A protein surface that mixes greasy side chains with charged ones sets a binder two tasks: covering nonpolar carbon snugly, and leaving each nearby charge with either water or a partner. The target here, a TrpR-like protein (YerC/YecD) from Bacteria candidate phyla, offered such a site, mostly on helices. The sequence used may be one domain of the protein.

Target sequence: MNWKNTENKRFIQAILALKTADEARHFLRDLMTAKEIEEFGKRLKAAEMLMEKAPYLVIEKETGLSSTTVARVAKWLNGKEGGYKIIIERLHHHSSVQLRREMS

The starting design was an 86-residue minibinder: MDYKKLSEEEKILFMQSVNDKLFNKALEIFNEKVVPGIISKEQFFSIMLNAAKNVFGAASKLLGAEELYEPFKKRFLDMVRALLED

In silico complex, binder last:
């Protein structure tokens, strides 16, 4: 993957320019099909379940993903990029902060 | 325990558990040996193929369910091939 490529750099800049949930929904819907958005959401759920050490068969049942797709998610989750781990950790941190605000 | 008396569903769950454990080991070896280039992708696949034959062969025989050997060997090897993709 060449991240220095002009088009690839511009795409990352576009992702970082999103500021609200509505903007993310609109941009992703323009960019991707509904099926692609749903598929990527399932892959994120699979990555979360793998971090919780869920069995592969449970992940396949819960997400509807194939075993080979779950294996690919496991590969990238445990790989050197770190993209799934950093984002999932942030999502869990935001949920914990929200819960603490509601308890106070 | 007489594994041959397990239900068909229990035998499938047993084979799936075996697959999970073997694949988690495969992923560990991939990251520790293949990614840094200590062994080639071809050497890794050969090791995984031999492990799959031995492990699923023994498990399917223990269960008296040798018809489960080929499907689970195929499932596991397809998962291993997914590791070798770019």
């Amino acid at each position: 993957m060449n991240w220095k490529n002009t088009e690839n750099k511009r795409f990352i800049q576009a992702i970082l320019a999103l500021k609200t949930a509505d903007e993310a929904r609109h941009f992703l819907r323009d960019l991707m099909t509904a099926k692609e958005i749903e598929e990527f959401g399932k892959r994120l759920k699979a990555a979360e379940m793998l971090m919780e050490k869920a069995p592969y068969l449970v992940i396949e049942k819960e997400t509807g993903l194939s075993s080979t797709t779950v294996a690919r998610v496991a590969k990238w989750l445990n790989g050197k990029e770190g993209g799934y781990k950093i984002i999932i950790e942030r999502l869990h941190h935001h949920s914990s902060v929200q819960l603490r605000r509601e308890m106070s | 325990m007489d594994y041959k008396k397990l239900s068909e569903e229990e035998k499938i769950l047993f084979m799936q558990s075996v697959n999970d454990k073997l694949f988690n080991k495969a992923l560990e070896i991939f990251n520790e040996k293949v990614v840094p280039g200590i062994i080639s992708k071809e050497q890794f696949f050969s090791i995984m193929l031999n492990a799959a034959k031995n492990v699923f062969g023994a498990a399917s025989k223990l269960l008296g369910a040798e018809e489960l050997y080929e499907p689970f060997k195929k499932r596991f090897l397809d998962m291993v091939r997914a590791l070798l993709e770019d």

Every complex described here was modelled, and every outcome was a prediction drawn from those models, with nothing measured. At each step, one or two swaps were applied to the best design so far, called the reference, and the variant was compared with it.

## Step 1: L13M

Binder L13, in helix 1, only grazed target L57. Swapping it for methionine was predicted to leave affinity about where it was, and the reference stayed. M13 made no lasting contact with the target, which suggested that this position was too peripheral to matter much.

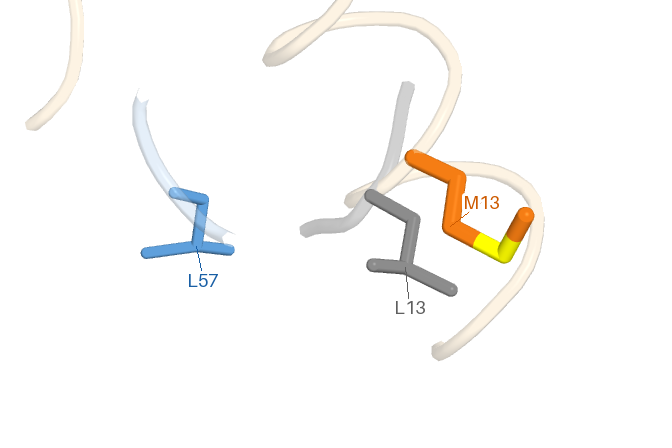
Binder swap L13M beside target L57, with the old side chain in gray, the new one in orange and the target in blue. Here and below, any dashes link polar atoms that lie close in one sampled model; the discussion ignores those that don't recur across predictions.

## Step 2: A82V

Binder A82, in helix 3, brushed target T68, A71, R72 and K75. The valine variant's affinity was estimated to be higher than the reference's, and A82V was carried forward.

V82 packed against target T68, A71 and R72, although binder F30 lost its contact with target K75. Valine's two extra methyl groups probably filled space that alanine had left open. Even arginine can serve as a packing surface, because its charge sits at the end of a hydrocarbon stem.

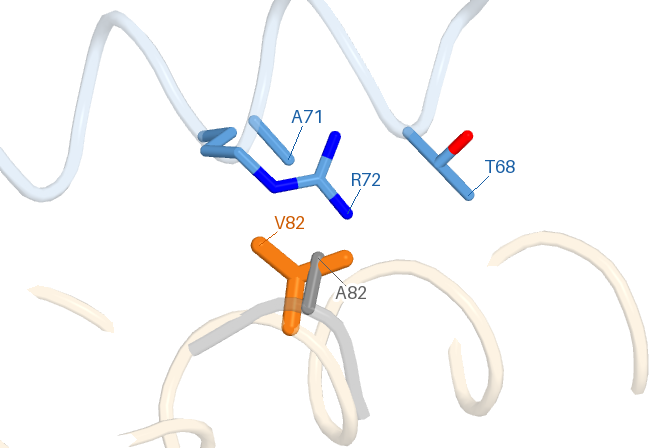
Binder swap A82V with target T68, A71 and R72.

## Step 3: V35D and N54K

Neither binder V35, in a loop, nor binder N54, in helix 2, touched the target consistently. With both swaps, the complex was expected to form more readily, and the pair entered the reference.

D35 formed a salt bridge, a pairing of opposite charges, with target K80, while binder K54 found no steady partner. The bridge was the likelier explanation, but this step alone could not separate the two swaps.

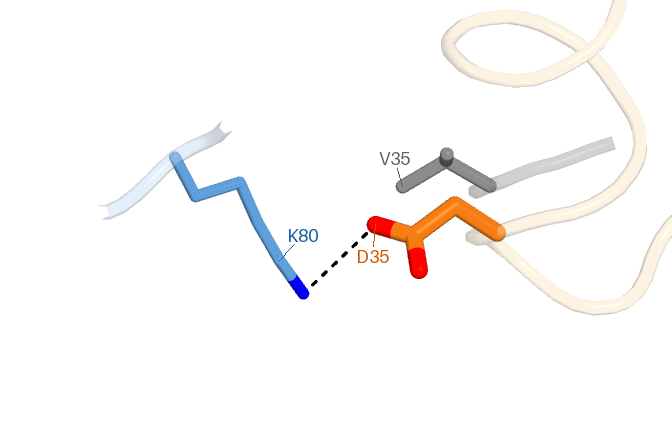
Binder swap V35D with target K80.

## Step 4: E85Q

Binder E85, in a loop at the chain's end, made a salt bridge with target R72 and a backbone hydrogen bond to target K75. Relative to the reference, E85Q was predicted to bind worse, and it was dropped.

Q85 kept the backbone bond and still hydrogen-bonded to target R72. Glutamine has nearly the shape of glutamate but is neutral, so the missing charge was the likely cost.

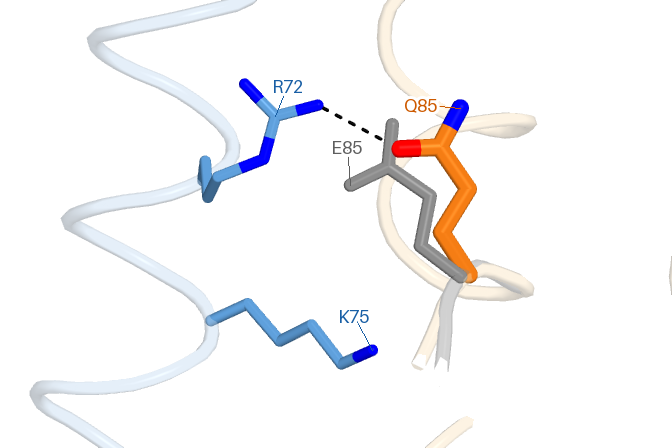
Binder swap E85Q with target R72 and K75.

## Step 5: D35Q

This swap put a neutral amide in place of binder D35, the partner of target K80. The prediction was a probable impairment, so aspartate stayed. Q35 had no stable target contact. Because binder K54 was unchanged, the comparison supported the idea that the acid had contributed in step 3.

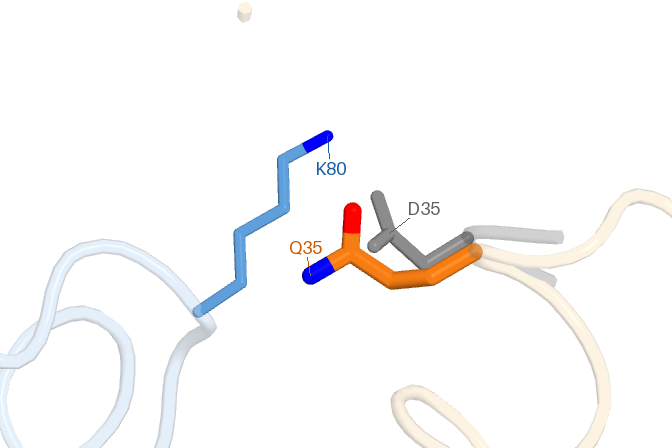
Binder swap D35Q with target K80.

## Step 6: D35E and M79R

Binder D35 paired with target K80, while binder M79, in helix 3, lay against target Y56, S67 and A71. Together, the swaps weakened predicted affinity, and neither was kept.

E35 preserved the bridge to target K80. R79 gained one to target E60 and still touched A71, but no longer packed against Y56 or S67. Binder D20 and N31 also lost their hydrogen bonds to the backbones of target Y56 and N78, respectively. The new charge pair probably failed to repay these losses, though neither swap was tested alone.

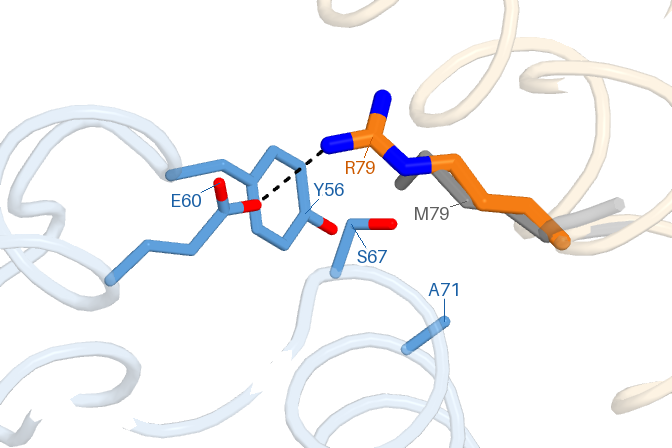
Binder swap M79R with target Y56, E60, S67 and A71.

## Step 7: F23V

The ring of binder F23, in helix 1, rested on target Y56 and A71. The valine variant's estimated affinity was far lower than the reference's, so phenylalanine remained.

V23 reached target Y56 but not A71, and binder V82 lost its contact with A71 too. Valine was apparently too short to span this patch. The same residue that had added bulk at binder position 82 removed it here.

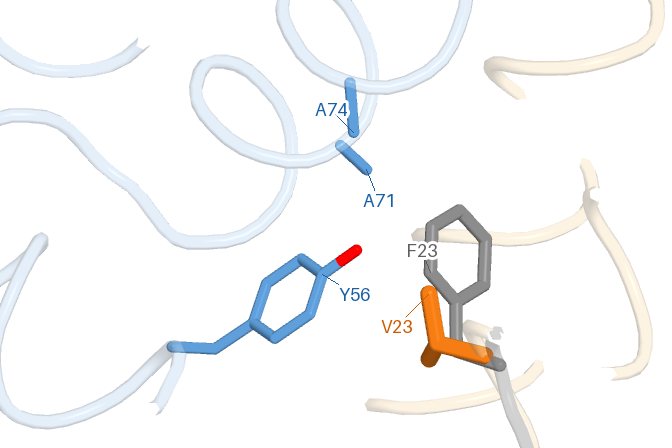
Binder swap F23V with target Y56, A71 and A74.

## Step 8: N24Y and D35V

Binder N24, in helix 1, hydrogen-bonded to target Y56, and binder D35 held its bridge to target K80. With these swaps, the complex was expected to form far less readily, and the reference stood.

Both interactions disappeared: Y24 merely skimmed target K53, and V35 had no steady contact. Step 5 suggested that losing the acid explained some of the drop, but the tyrosine's share was unresolved.

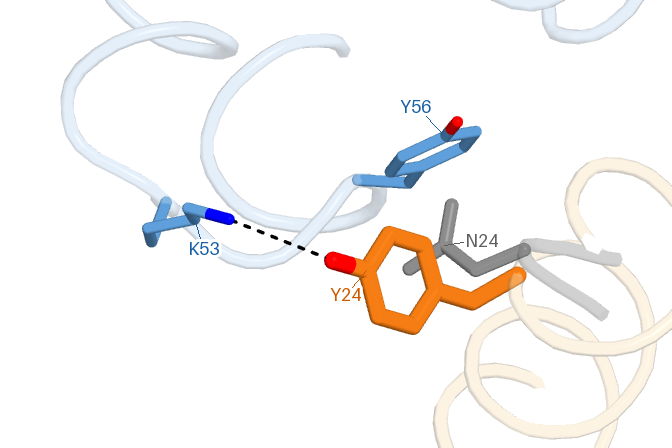
Binder swap N24Y with target K53 and Y56.

## Step 9: E85T

Threonine replaced binder E85, which engaged target R72 by charge and target K75 by a backbone hydrogen bond. The variant was predicted to bind worse than the reference and was set aside.

T85 retained the backbone bond, and binder D86 gained one to target R72, but the salt bridge was gone. As with glutamine, hydrogen bonding seemed a poor substitute for a negative side chain here.

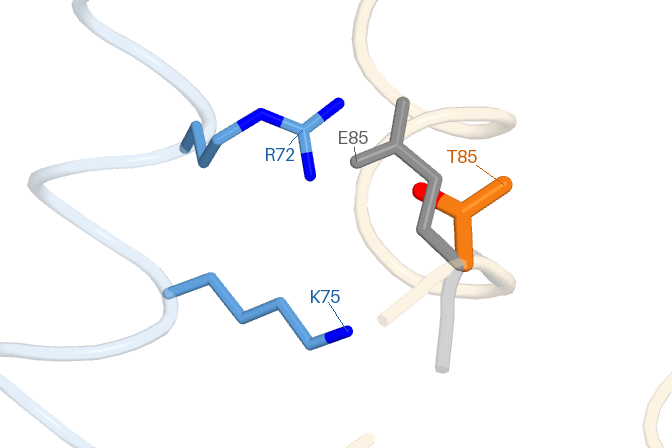
Binder swap E85T with target R72 and K75.

## Step 10: Q16H

Binder Q16, in helix 1, leaned on target L57. Histidine was computed to be a probable improvement, and Q16H joined the reference. H16 touched the same leucine, so the contacts did not explain the gain. A flat, less flexible ring may simply have fitted it better.

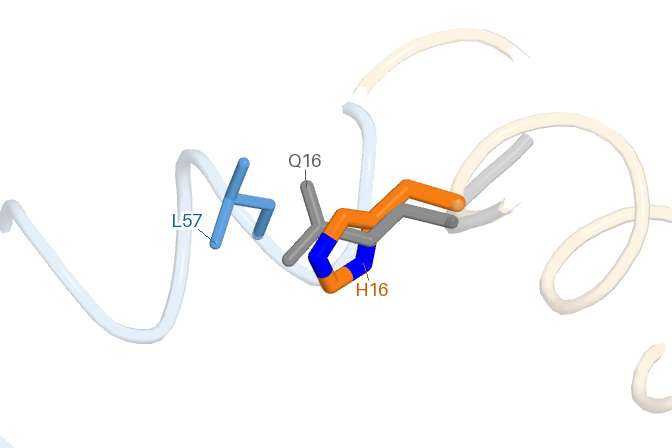
Binder swap Q16H with target L57.

## Step 11: F14Y

Binder F14, in helix 1, had no regular contact with the target. Adding a hydroxyl to its ring left predicted affinity essentially as it was, and the swap was not kept. Y14 likewise stayed out of the interface, the likely reason it mattered little. Binder V82 gained a backbone hydrogen bond to target K75 without evident benefit.

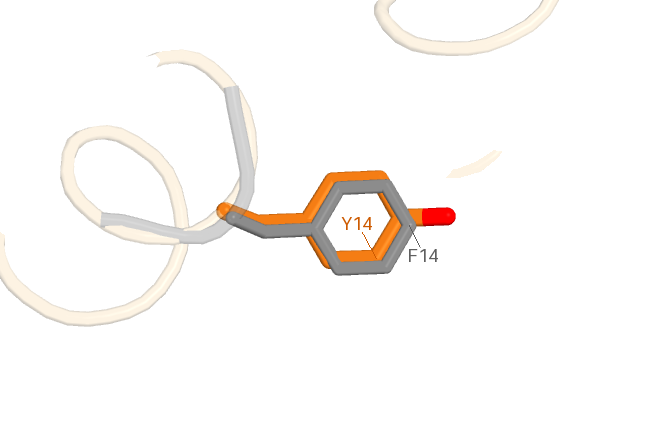
Binder swap F14Y, with no target residue near enough to be drawn.

## Step 12: R81K

Binder R81, in helix 3, also lacked a steady target partner. The lysine variant's affinity was estimated to be close to that of the reference, which was retained. K81 kept the positive charge and made no lasting contact, so the target probably saw little difference. The backbone bond from binder V82 to target K75 appeared here too.

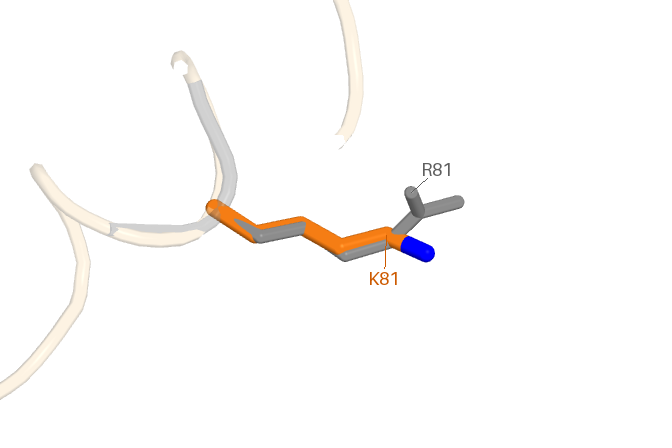
Binder swap R81K, with no target residue within drawing distance.

## Step 13: F23Y

Tyrosine replaced binder F23, which spanned target Y56 and A71. The complex was expected to form about as readily as before, and the reference kept phenylalanine.

Y23 preserved both packing contacts and hydrogen-bonded to the backbone of target A71. Meanwhile, binder V82 gained a backbone bond to target K75 and binder L83 lost one. Read alongside F23V, this suggested that the large ring mattered most. A new hydrogen bond often gains little, since its partners must first give up water.

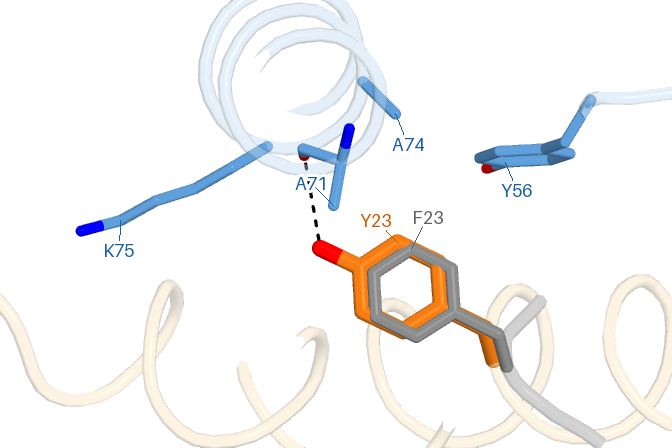
Binder swap F23Y with target Y56, A71, A74 and K75.

## Step 14: R75A

Binder R75, in helix 3, formed a salt bridge with target E60. The alanine variant was predicted to bind about as well as the reference and was not adopted.

A75 lost touch with the target, while binder V82 again picked up a backbone bond to target K75. Salt bridges were evidently unequal in value, and this one may barely have repaid the cost of ordering and partly dehydrating a long arginine.

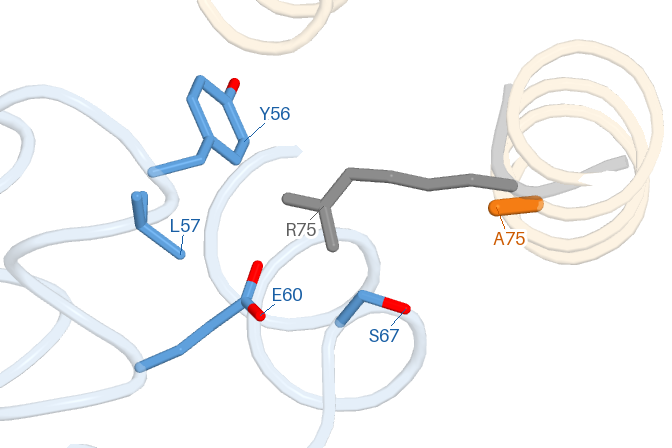
Binder swap R75A with target Y56, L57, E60 and S67.

## Step 15: M79N

Asparagine replaced binder M79, which covered target Y56, S67 and A71. The prediction was a large impairment, and methionine stayed.

The variant could not be placed reliably on the target, so its contacts were unknown. A short polar amide plausibly could not replace methionine's nonpolar reach, a reading also consistent with the packing lost by arginine in step 6.

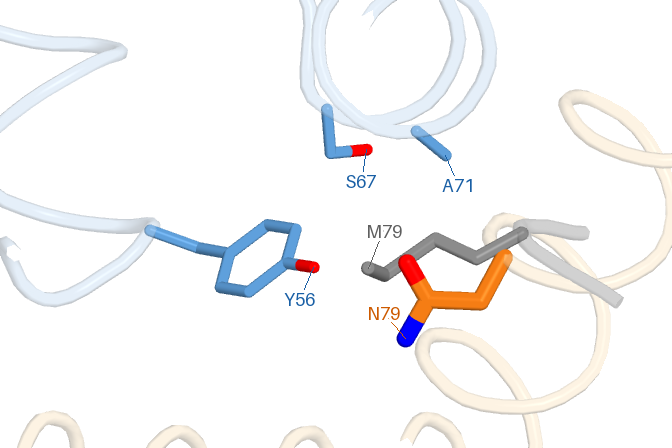
Binder swap M79N, laid onto the earlier design's pose, with target Y56, S67 and A71.

## Step 16: N24Y and D35V

The swaps of step 8 were applied to a reference that now carried H16. Binder N24 still hydrogen-bonded to target Y56, but binder D35 only grazed target K80. This time predicted affinity was about unchanged, and the reference stayed.

Again Y24 only brushed target K53, and V35 had no steady contact. With the K80 bridge already absent, there may have been less to lose. The result also cautioned against treating the hydrogen bond of binder N24 as essential.

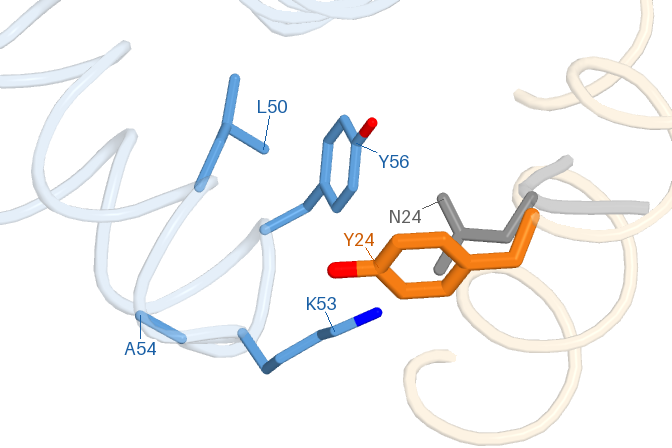
Binder swap N24Y with target L50, K53, A54 and Y56.

## The resulting design

The best design overall carried Q16H, V35D, N54K and A82V. It was predicted to bind far better than the start, and its interface was modelled with confidence.

Final sequence: MDYKKLSEEEKILFMHSVNDKLFNKALEIFNEKVDPGIISKEQFFSIMLNAAKKVFGAASKLLGAEELYEPFKKRFLDMVRVLLED

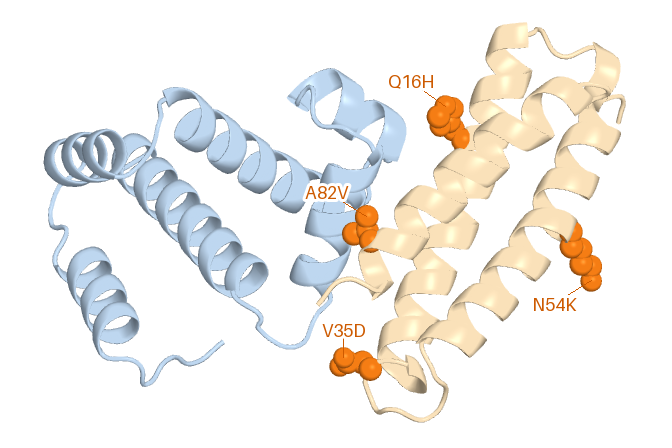
The whole final complex, with the target in pale blue, the binder in pale orange and the side chains that differ from the start as orange spheres.

## What this target wanted

The predictions favored close nonpolar packing around target Y56 and A71. On the binder, that meant an aromatic ring at 23, methionine at 79 and valine rather than alanine at 82. Histidine at binder position 16 was preferred to glutamine against target L57.

Among the charges, the predictions favored an acid at binder position 85, facing target R72. Aspartate at binder position 35 appeared useful when it reached target K80, though that bridge was absent from the final model. Binder R75 was dispensable, and conservative swaps at binder positions 13, 14 and 81 changed little.

The changes to avoid, by these predictions, were shrinking the binder's ring at 23, putting a polar side chain at 79, and neutralizing its acids at 85 or 35 while they were paired with the target's positive charges.